Researcher: The target is parvalbumin alpha: MSMTDLLSAEDIKKAIGAFTAADSFDHKKFFQMVGLKKKSADDVKKVFHILDKDKSGFIEEDELGSILKGFSSDARDLSAKETKTLMAAGDKDGDGKIGVEEFSTLVAES

The starting antibody Fv is: VH: QVQLVQSGAEVKKPGASVKVSCKAFGYKFTSYFMHWVRQAPGQGLEWVGWINPGNGETRYAQKFQGRVTMTRDTSISTAYMELSRLRSDDTAVYYCARSKAPPRTALRSWGQGTMVTVSS VL: DIQMTQSPSSVSASVGDRVTIACQASQYIDDRLNWYQQRPGKAPQLLIYAADNLKSGVPSRFSGSGSGTDFTLTINSLQPEDFATYYCQQSYSDTYTFGGGTKLEIK

A model of the two together, with the target as the first chain:
């Protein structure tokens, strides 16, 4: 299953393009623009599993920096500042990882 | 920032044991697996084993079964590797390296290495 | 144990060159193949995980490909800092194994 089976390629392109400037990434706006906020809970979980490239059940901080590449392979990495902001938003138990339930909450709160 | 800081160099005689430590900083120690990897001078990398610091479970490469023991002290976020009945071909740099909770993931952070020299 | 065979064992190349390094597993390992770079006197560093995913901060001139048993690391337009030893490593089994390494030297 690929990301474009779940989300519009046009929406992905627009969302990625909106955040090309350094330190401009806003996950709430990104999830809305990419169409993820209107997806079912099951579809959000499918997106999480596509993003979890090493199949560990978690996304850790240094993987999180490449989150945009999970939507489009030629997208930029997040800056260290952007990555820390996103991790702080998603990592409710402070273990340095975002699991599927934490990811679902991040999307729902957007 | 994740950091793994290892104990200092050791010189040992054949037949002795060595215990190398790896202190973890910047993350929840019990949530990630700790691996040990060694490298003899001029040689490649060799995986020794892992420990799950959360429950103490271990897995060792078959070559080291019966000679290696991996332990941890969660109160000081420190992992240990003890190698017994040392011989000269155990001379190597020993690295600790961190992976995610399931052990089937990459070694994302590495310690600086500990040189262990075994000589008569 | 799953055996990992790297080739070549060394390669001599110039700045600006394109280099490929091969890694073959003795059995099917899906995409559970990782690449590490080790500069002289330094600890290894993760470069690529799960066959083709660059670790955050790794330059885009590095790429990985392959699945099953045959994998490739490619470095486009070599830079001076790329002269190092490269290791593949399987994480398919609970007991990891490394390839023998490929030393990339300046011509």
């Amino acid at each position: 299953m690929s990301m474009t089976d779940l989300l519009s390629a046009e929406d992905i392109k627009k969302a990625i393009g909106a955040f090309t400037a350094a330190d401009s990434f806003d996950h709430k706006k990104f999830f809305q623009m990419v169409g993820l906020k209107k997806k079912s809970a099951d579809d959000v979980k499918k997106v999480f599993h596509i993003l979890d490239k090493d199949k560990s059940g978690f996304i850790e901080e240094d993987e999180l920096g490449s989150i945009l590449k999970g939507f489009s392979s030629d997208a930029r990495d997040l800056s260290a500042k952007e990555t820390k902001t996103l991790m702080a938003a998603g990592d409710k138990d402070g273990d340095g990882k975002i699991g599927v339930e934490e990811f679902s909450t991040l999307v729902a709160e957007s | 920032q994740v950091q793994l800081v290892q104990s200092g160099a050791e010189v040992k005689k054949p037949g002795a044991s060595v215990k190398v430590s790896c202190k973890a900083f910047g993350y929840k120690f019990t949530s990630y697996f700790m691996h040990w990897v060694r490298q003899a001078p001029g040689q490649g990398l060799e995986w020794v084993g892992w420990i799950n610091p959360g429950n103490g479970e271990t897995r060792y490469a078959q070559k080291f079964q019966g000679r290696v023991t991996m332990t941890r002290d969660t109160s000081i976020s420190t992992a240990y590797m003890e190698l017994s009945r040392l011989r000269s071909d155990d001379t190597a740099v020993y690295y600790c390296a961190r992976s995610k909770a399931p052990p089937r993931t990459a070694l994302r952070s590495w310690g600086q290495g500990t040189m262990v020299t075994v000589s008569s | 144990d799953i055996q990992m065979t790297q080739s070549p064992s060394s390669v001599s190349a110039s700045v600006g060159d394109r280099v490929t390094i091969a890694c073959q597993a003795s059995q099917y390992i899906d995409d559970r193949l990782n690449w590490y770079q080790q500069r002289p006197g330094k600890a290894p560093q993760l470069l690529i995980y799960a066959a083709d995913n660059l670790k955050s901060g790794v330059p885009s001139r590095f790429s990985g490909s392959g699945s099953g048993t045959d994998f490739t690391l490619t470095i486009n337009s070599l830079q001076p800092e790329d002269f190092a030893t490269y290791y593949c490593q399987q994480s398919y089994s609970d007991t990891y194994t490394f390839g023998g390494g490929t030393k990339l030297e300046i011509k």

Modeller: All structures and binding changes discussed here are computed predictions, not laboratory measurements.

Researcher: With each chain numbered sequentially, heavy as H: and light as L:, what's the likely effect of S to Y at position H:31 plus K to H at position H:100?

Modeller: Likely a loss in binding. CDR-H1 gains an aromatic ring and CDR-H3 loses a dependable positive charge. Neither design has a reliable pose, and the two effects can't be separated.

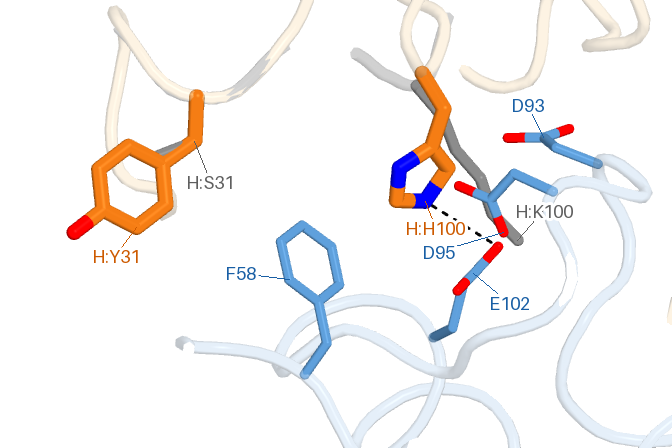
S to Y at H:31 and K to H at H:100, the old binder overlaid on the new pose, with old side chains gray, new ones orange and target F58, D93, D95 and E102 blue. Only one of the repeated predictions is pictured each time, with dashes for its possible hydrogen bonds; the description keeps to bonds found in a majority of the models.

Researcher: Which binds more tightly, the starting design or a variant with A to P at position H:101?

Modeller: Neither; they are predicted to be equivalent. Proline restricts the backbone at this CDR-H3 site, but the binder's placement remains uncertain. Alanine stays.

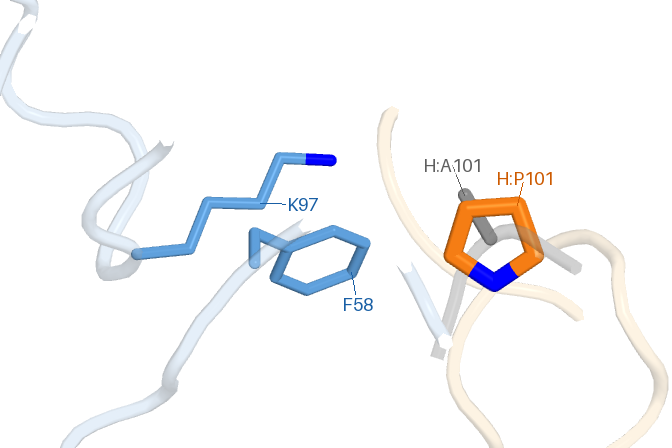
A to P at H:101, with target F58 and K97.

Researcher: Is the binder improved by S to K at position H:31 with Y to Q at position L:49?

Modeller: It appears not; predicted binding worsens. The pair adds charge to CDR-H1 and removes a framework aromatic ring. Without a trustworthy pose, I can't blame either.

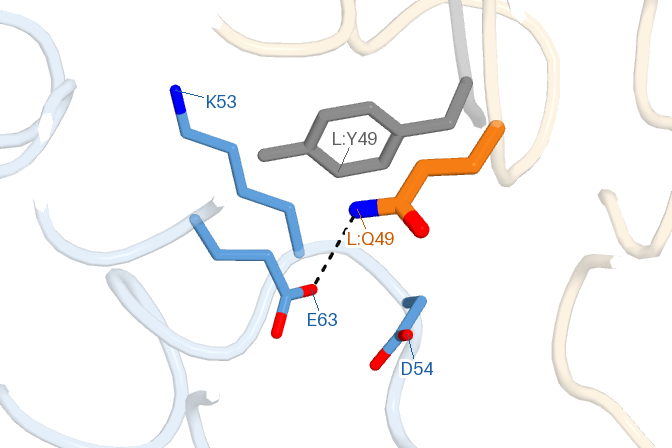
Y to Q at L:49, with target K53, D54 and E63.

Researcher: Is A to D at position H:101 beneficial, detrimental or neutral?

Modeller: Detrimental, as modelled. An added negative charge may suit this acidic target poorly, though there are no dependable contacts to support that inference.

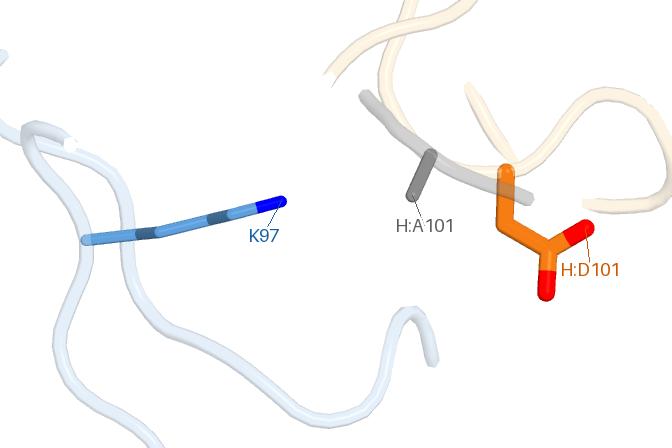
A to D at H:101, with target K97.

Researcher: What should I expect from Y to R at position H:32?

Modeller: Likely no real change in binding. Trading this CDR-H1 ring for a long, positive side chain leaves the pose unresolved, and tyrosine is retained.

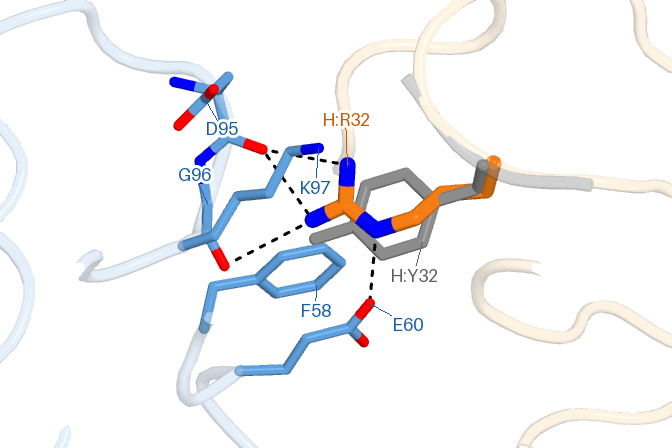
Y to R at H:32, with target F58, E60, D95, G96 and K97.

Researcher: Compare Y to K at position L:49 with the starting design. Which binds more tightly?

Modeller: The starting design, by prediction. Both variants lacking this framework tyrosine fare worse, and here the substitution stands alone. The ring may be useful, but the poses are too uncertain to show how.

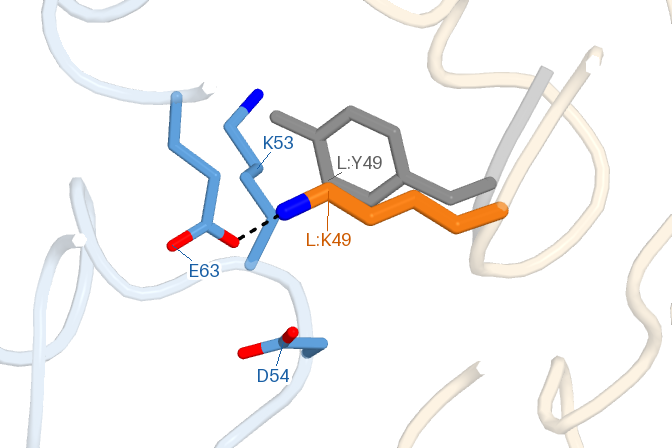
Y to K at L:49, with target K53, D54 and E63.

Researcher: Does P to I at position H:102 improve the binder?

Modeller: Apparently not; computed binding is about the same. Isoleucine frees the CDR-H3 backbone and adds a branched hydrophobic group, yet no clear pose emerges. The start remains the best design so far.

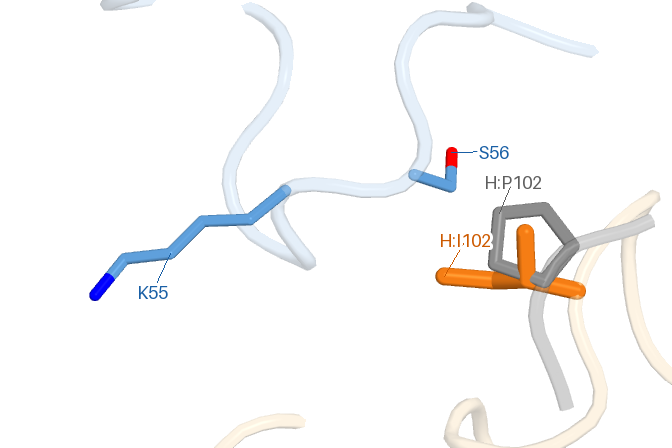
P to I at H:102, with target K55 and S56.

Researcher: How would you label P to V at position H:102?

Modeller: Beneficial in the prediction, so it is carried forward. The binder now has a defined pose, although the valine makes no consistent contact with the target. Isoleucine also removes the proline without helping, so valine's smaller size may suit the loop better. The contacts don't settle it.

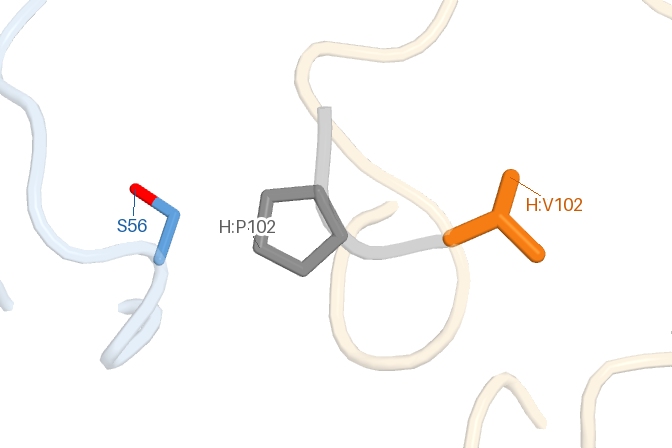
P to V at H:102, with target S56.

Researcher: On that new background, what's the likely effect of Y to D at position H:32?

Modeller: Likely a large loss in binding. The tyrosine hydrogen-bonds to the backbone of target G96 and rests against K97; with aspartate, the binder can't be placed reliably. Arginine is tolerated here in the starting design, so the harm may come from putting an acid beside an aspartate-rich target loop, as well as from losing the ring.

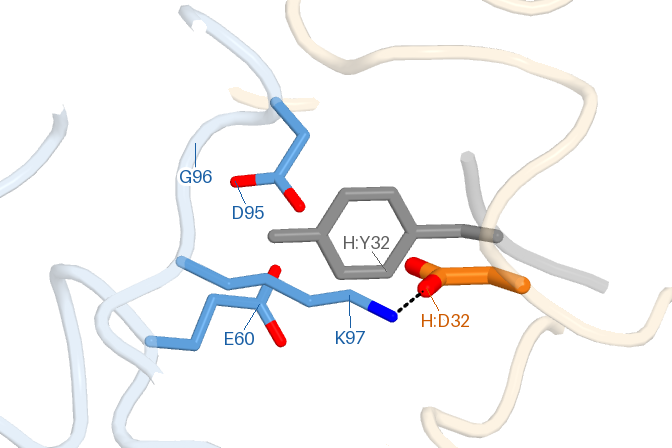
Y to D at H:32, with target E60, D95, G96 and K97.

Researcher: Which binds more tightly, the best design so far or one with S to A at position H:31 and A to N at position H:101?

Modeller: The variant is predicted to, and both substitutions are kept. H:31 hydrogen-bonds to target K97 through its backbone either way. At H:101, alanine has no stable contact, whereas asparagine's neutral amide hydrogen-bonds to K97.

Nearby, H:K100 and H:V102 settle against target S56. H:K100 gives up packing against target F58 and E63, and H:R104 loses its hydrogen bond to the backbone of target K55. The asparagine bond is a plausible contributor, but neither substitution is tested alone.

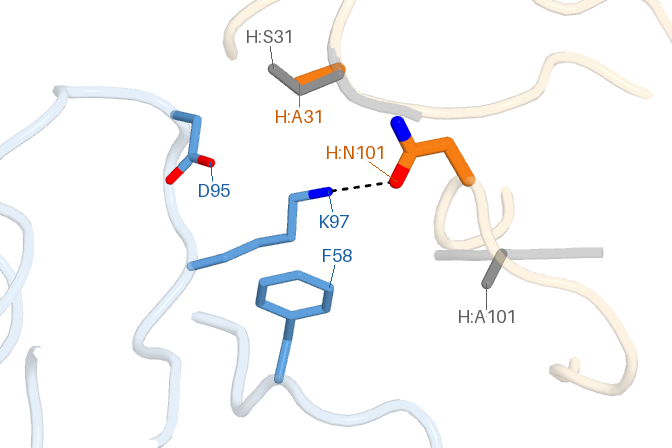
S to A at H:31 and A to N at H:101, with target F58, D95 and K97.

Researcher: Is this binder improved by P to R at position H:103?

Modeller: It appears not; predicted binding falls sharply. Neither residue keeps hold of the target, so contacts don't explain the loss. Proline may maintain a CDR-H3 shape that its neighbours depend on.

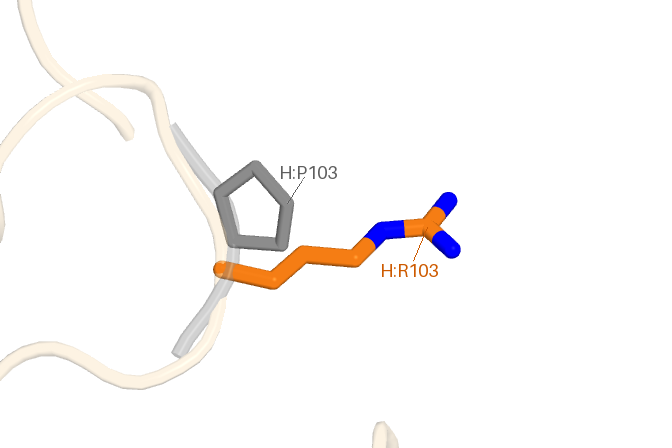
P to R at H:103, with no target residue close enough to draw.

Researcher: Beneficial, detrimental or neutral: D to Y at position L:31?

Modeller: Strongly detrimental, as computed. This CDR-L1 aspartate forms a salt bridge with target K55. Tyrosine is bulky and uncharged, and the pose becomes uncertain with it, suggesting that the charge pair helps anchor the light chain.

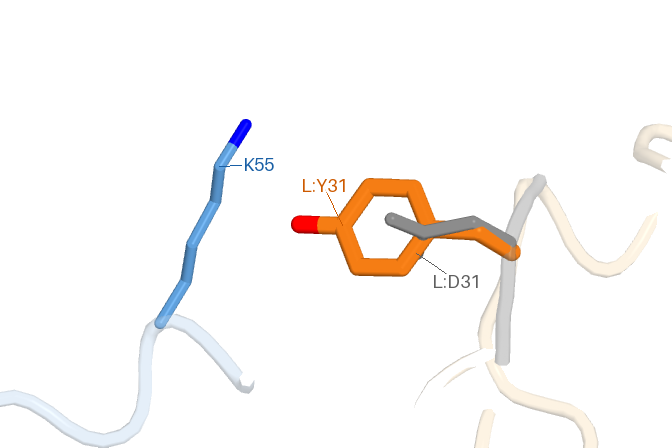
D to Y at L:31, with target K55.

Researcher: What's the likely effect of T to V at position H:105?

Modeller: Likely a large gain in binding, making this the best design so far. Both residues only graze target D54 and S56, so the contacts offer no explanation. Valine has nearly threonine's shape, with a methyl replacing the hydroxyl. It might stabilize CDR-H3 or be easier to shield from water.

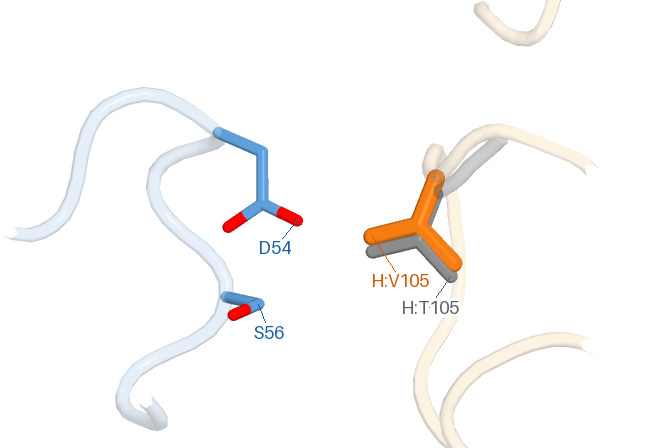
T to V at H:105, with target D54 and S56.

Researcher: Set A to K at position H:31 against that design. Which binds more tightly?

Modeller: Neither; the predictions look equivalent, so alanine stays. The backbone hydrogen bond to target K97 persists, the lysine lies against target D95, and H:K28 gains contact with target G94. These additions bring no evident benefit, perhaps because a flexible lysine pays for being held in place.

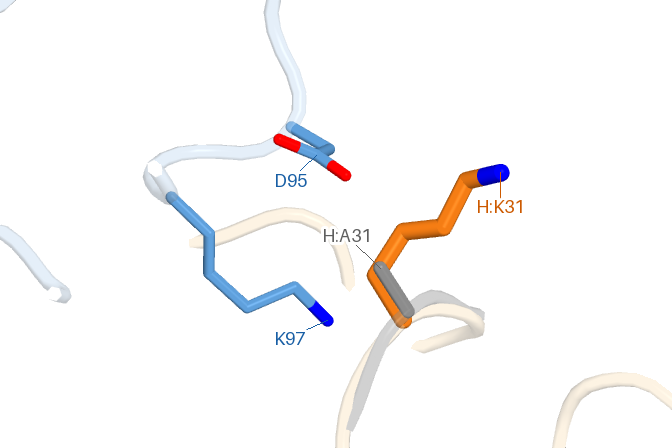
A to K at H:31, with target D95 and K97.

Researcher: Does R to D at position H:108 improve the binder?

Modeller: It appears not; modelled binding is far worse. This CDR-H3 arginine lies against target E60, D62 and E63, forming salt bridges with E60 and D62. Aspartate makes no lasting contact, presumably because that acidic patch repels it.

Elsewhere, H:Y32 loses its hydrogen bonds to the backbone of target D95 and G96. L:K55 gains a salt bridge to target D62 and H:V105 moves against target S56, but they evidently don't compensate.

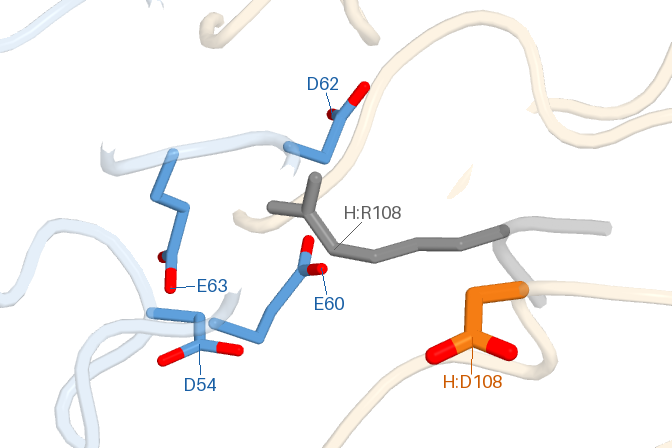
R to D at H:108, with target D54, E60, D62 and E63.

Researcher: Which label fits K to R at position H:28?

Modeller: Neutral, by prediction, and lysine stays. Both positive side chains reach from CDR-H1 to lie against target D95. Arginine adds a hydrogen bond to the backbone of target D93, which may merely replace one made with water.

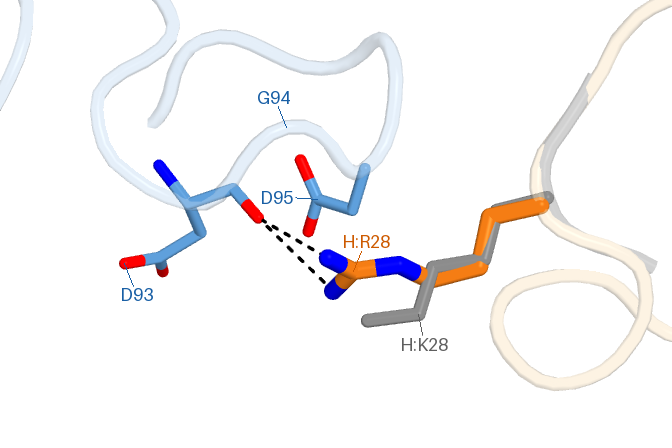
K to R at H:28, with target D93, G94 and D95.

Researcher: What's the likely effect of A to S at position H:31 together with V to N at position H:102?

Modeller: Likely a large loss in binding. Beforehand, the H:A31 backbone bonds to target K97 and H:V102 nestles against target S56 and F58; afterwards, there is no dependable pose. Serine supports that same backbone bond in an earlier design, so I suspect the polar asparagine beside F58, though this step doesn't isolate it.

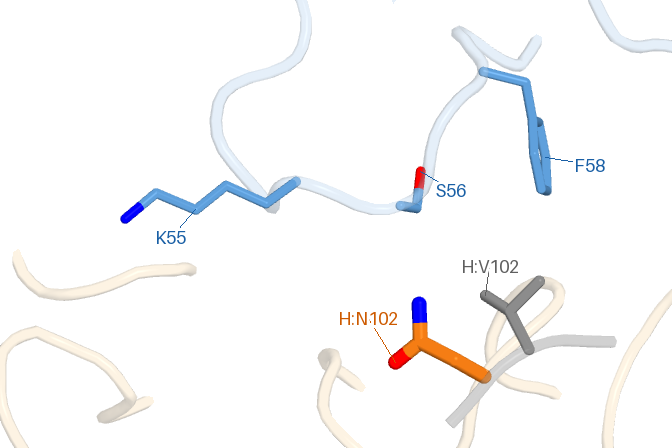
V to N at H:102, with target K55, S56 and F58.

Researcher: Compare R to Y at position L:32 with the best design so far. Which binds more tightly?

Modeller: Neither, as modelled, so arginine stays. In CDR-L1, it hydrogen-bonds to the backbone of target D54 but sits near the like charge of target K55. Tyrosine gives up that bond and leans against K55, which also gains a salt bridge with L:D30. The gains and losses may cancel.

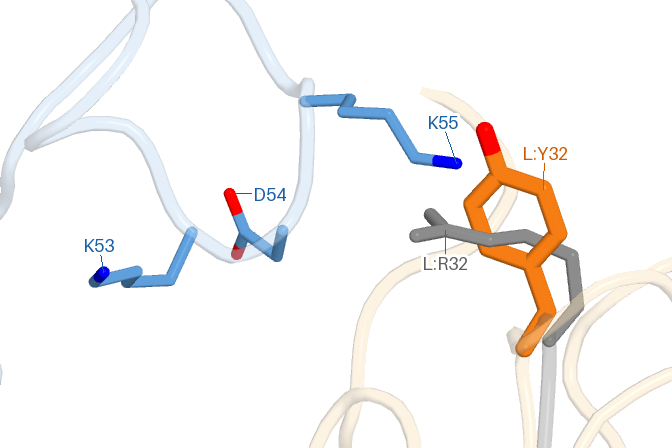
R to Y at L:32, with target K53, D54 and K55.

Researcher: Which design comes out best overall?

Modeller: The one combining S to A at H:31, A to N at H:101, P to V at H:102 and T to V at H:105. It has a confidently modelled interface and is predicted to bind far better than the start.

Its sequence is: VH: QVQLVQSGAEVKKPGASVKVSCKAFGYKFTAYFMHWVRQAPGQGLEWVGWINPGNGETRYAQKFQGRVTMTRDTSISTAYMELSRLRSDDTAVYYCARSKNVPRVALRSWGQGTMVTVSS VL: DIQMTQSPSSVSASVGDRVTIACQASQYIDDRLNWYQQRPGKAPQLLIYAADNLKSGVPSRFSGSGSGTDFTLTINSLQPEDFATYYCQQSYSDTYTFGGGTKLEIK

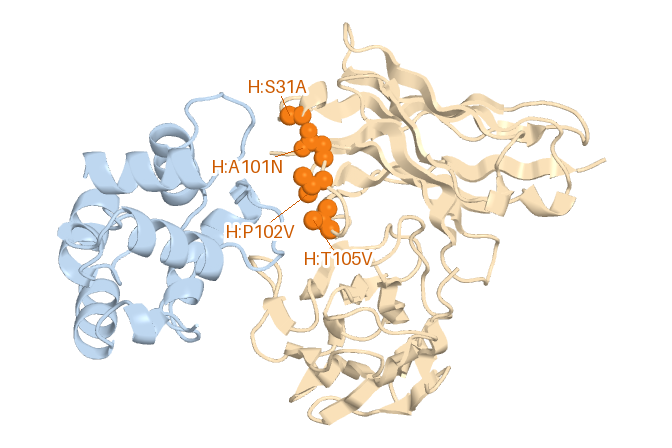
The whole final complex, with the target pale blue, the binder pale orange and side chains that differ from the start as orange spheres.

Researcher: What does this target want from a binder?

Modeller: The predictions favor positive side chains facing its acidic patch. H:R108 pairs with target E60 and D62, H:K100 with D54 and E63, and H:R98, which is never varied, with E60. Target K55 calls for the opposite charge, supplied by L:D31.

Along the target loop from D95 to K97, they favor tyrosine at H:32 for both packing and hydrogen bonding, with K97 also held by the H:31 backbone and a neutral amide at H:101. Tyrosine suits L:49 too, where it rests against target K53 and D54. Within CDR-H3, they favor compact, nonpolar valines at H:102 and H:105, and proline at H:103.

They argue against acids at H:32, H:101 or H:108, against giving up L:D31, L:Y49 or H:P103, and, less certainly, against a polar residue at H:102. New contacts at H:28, H:31 or L:32 bring no predicted gain, so an added contact is not enough reason to keep a substitution.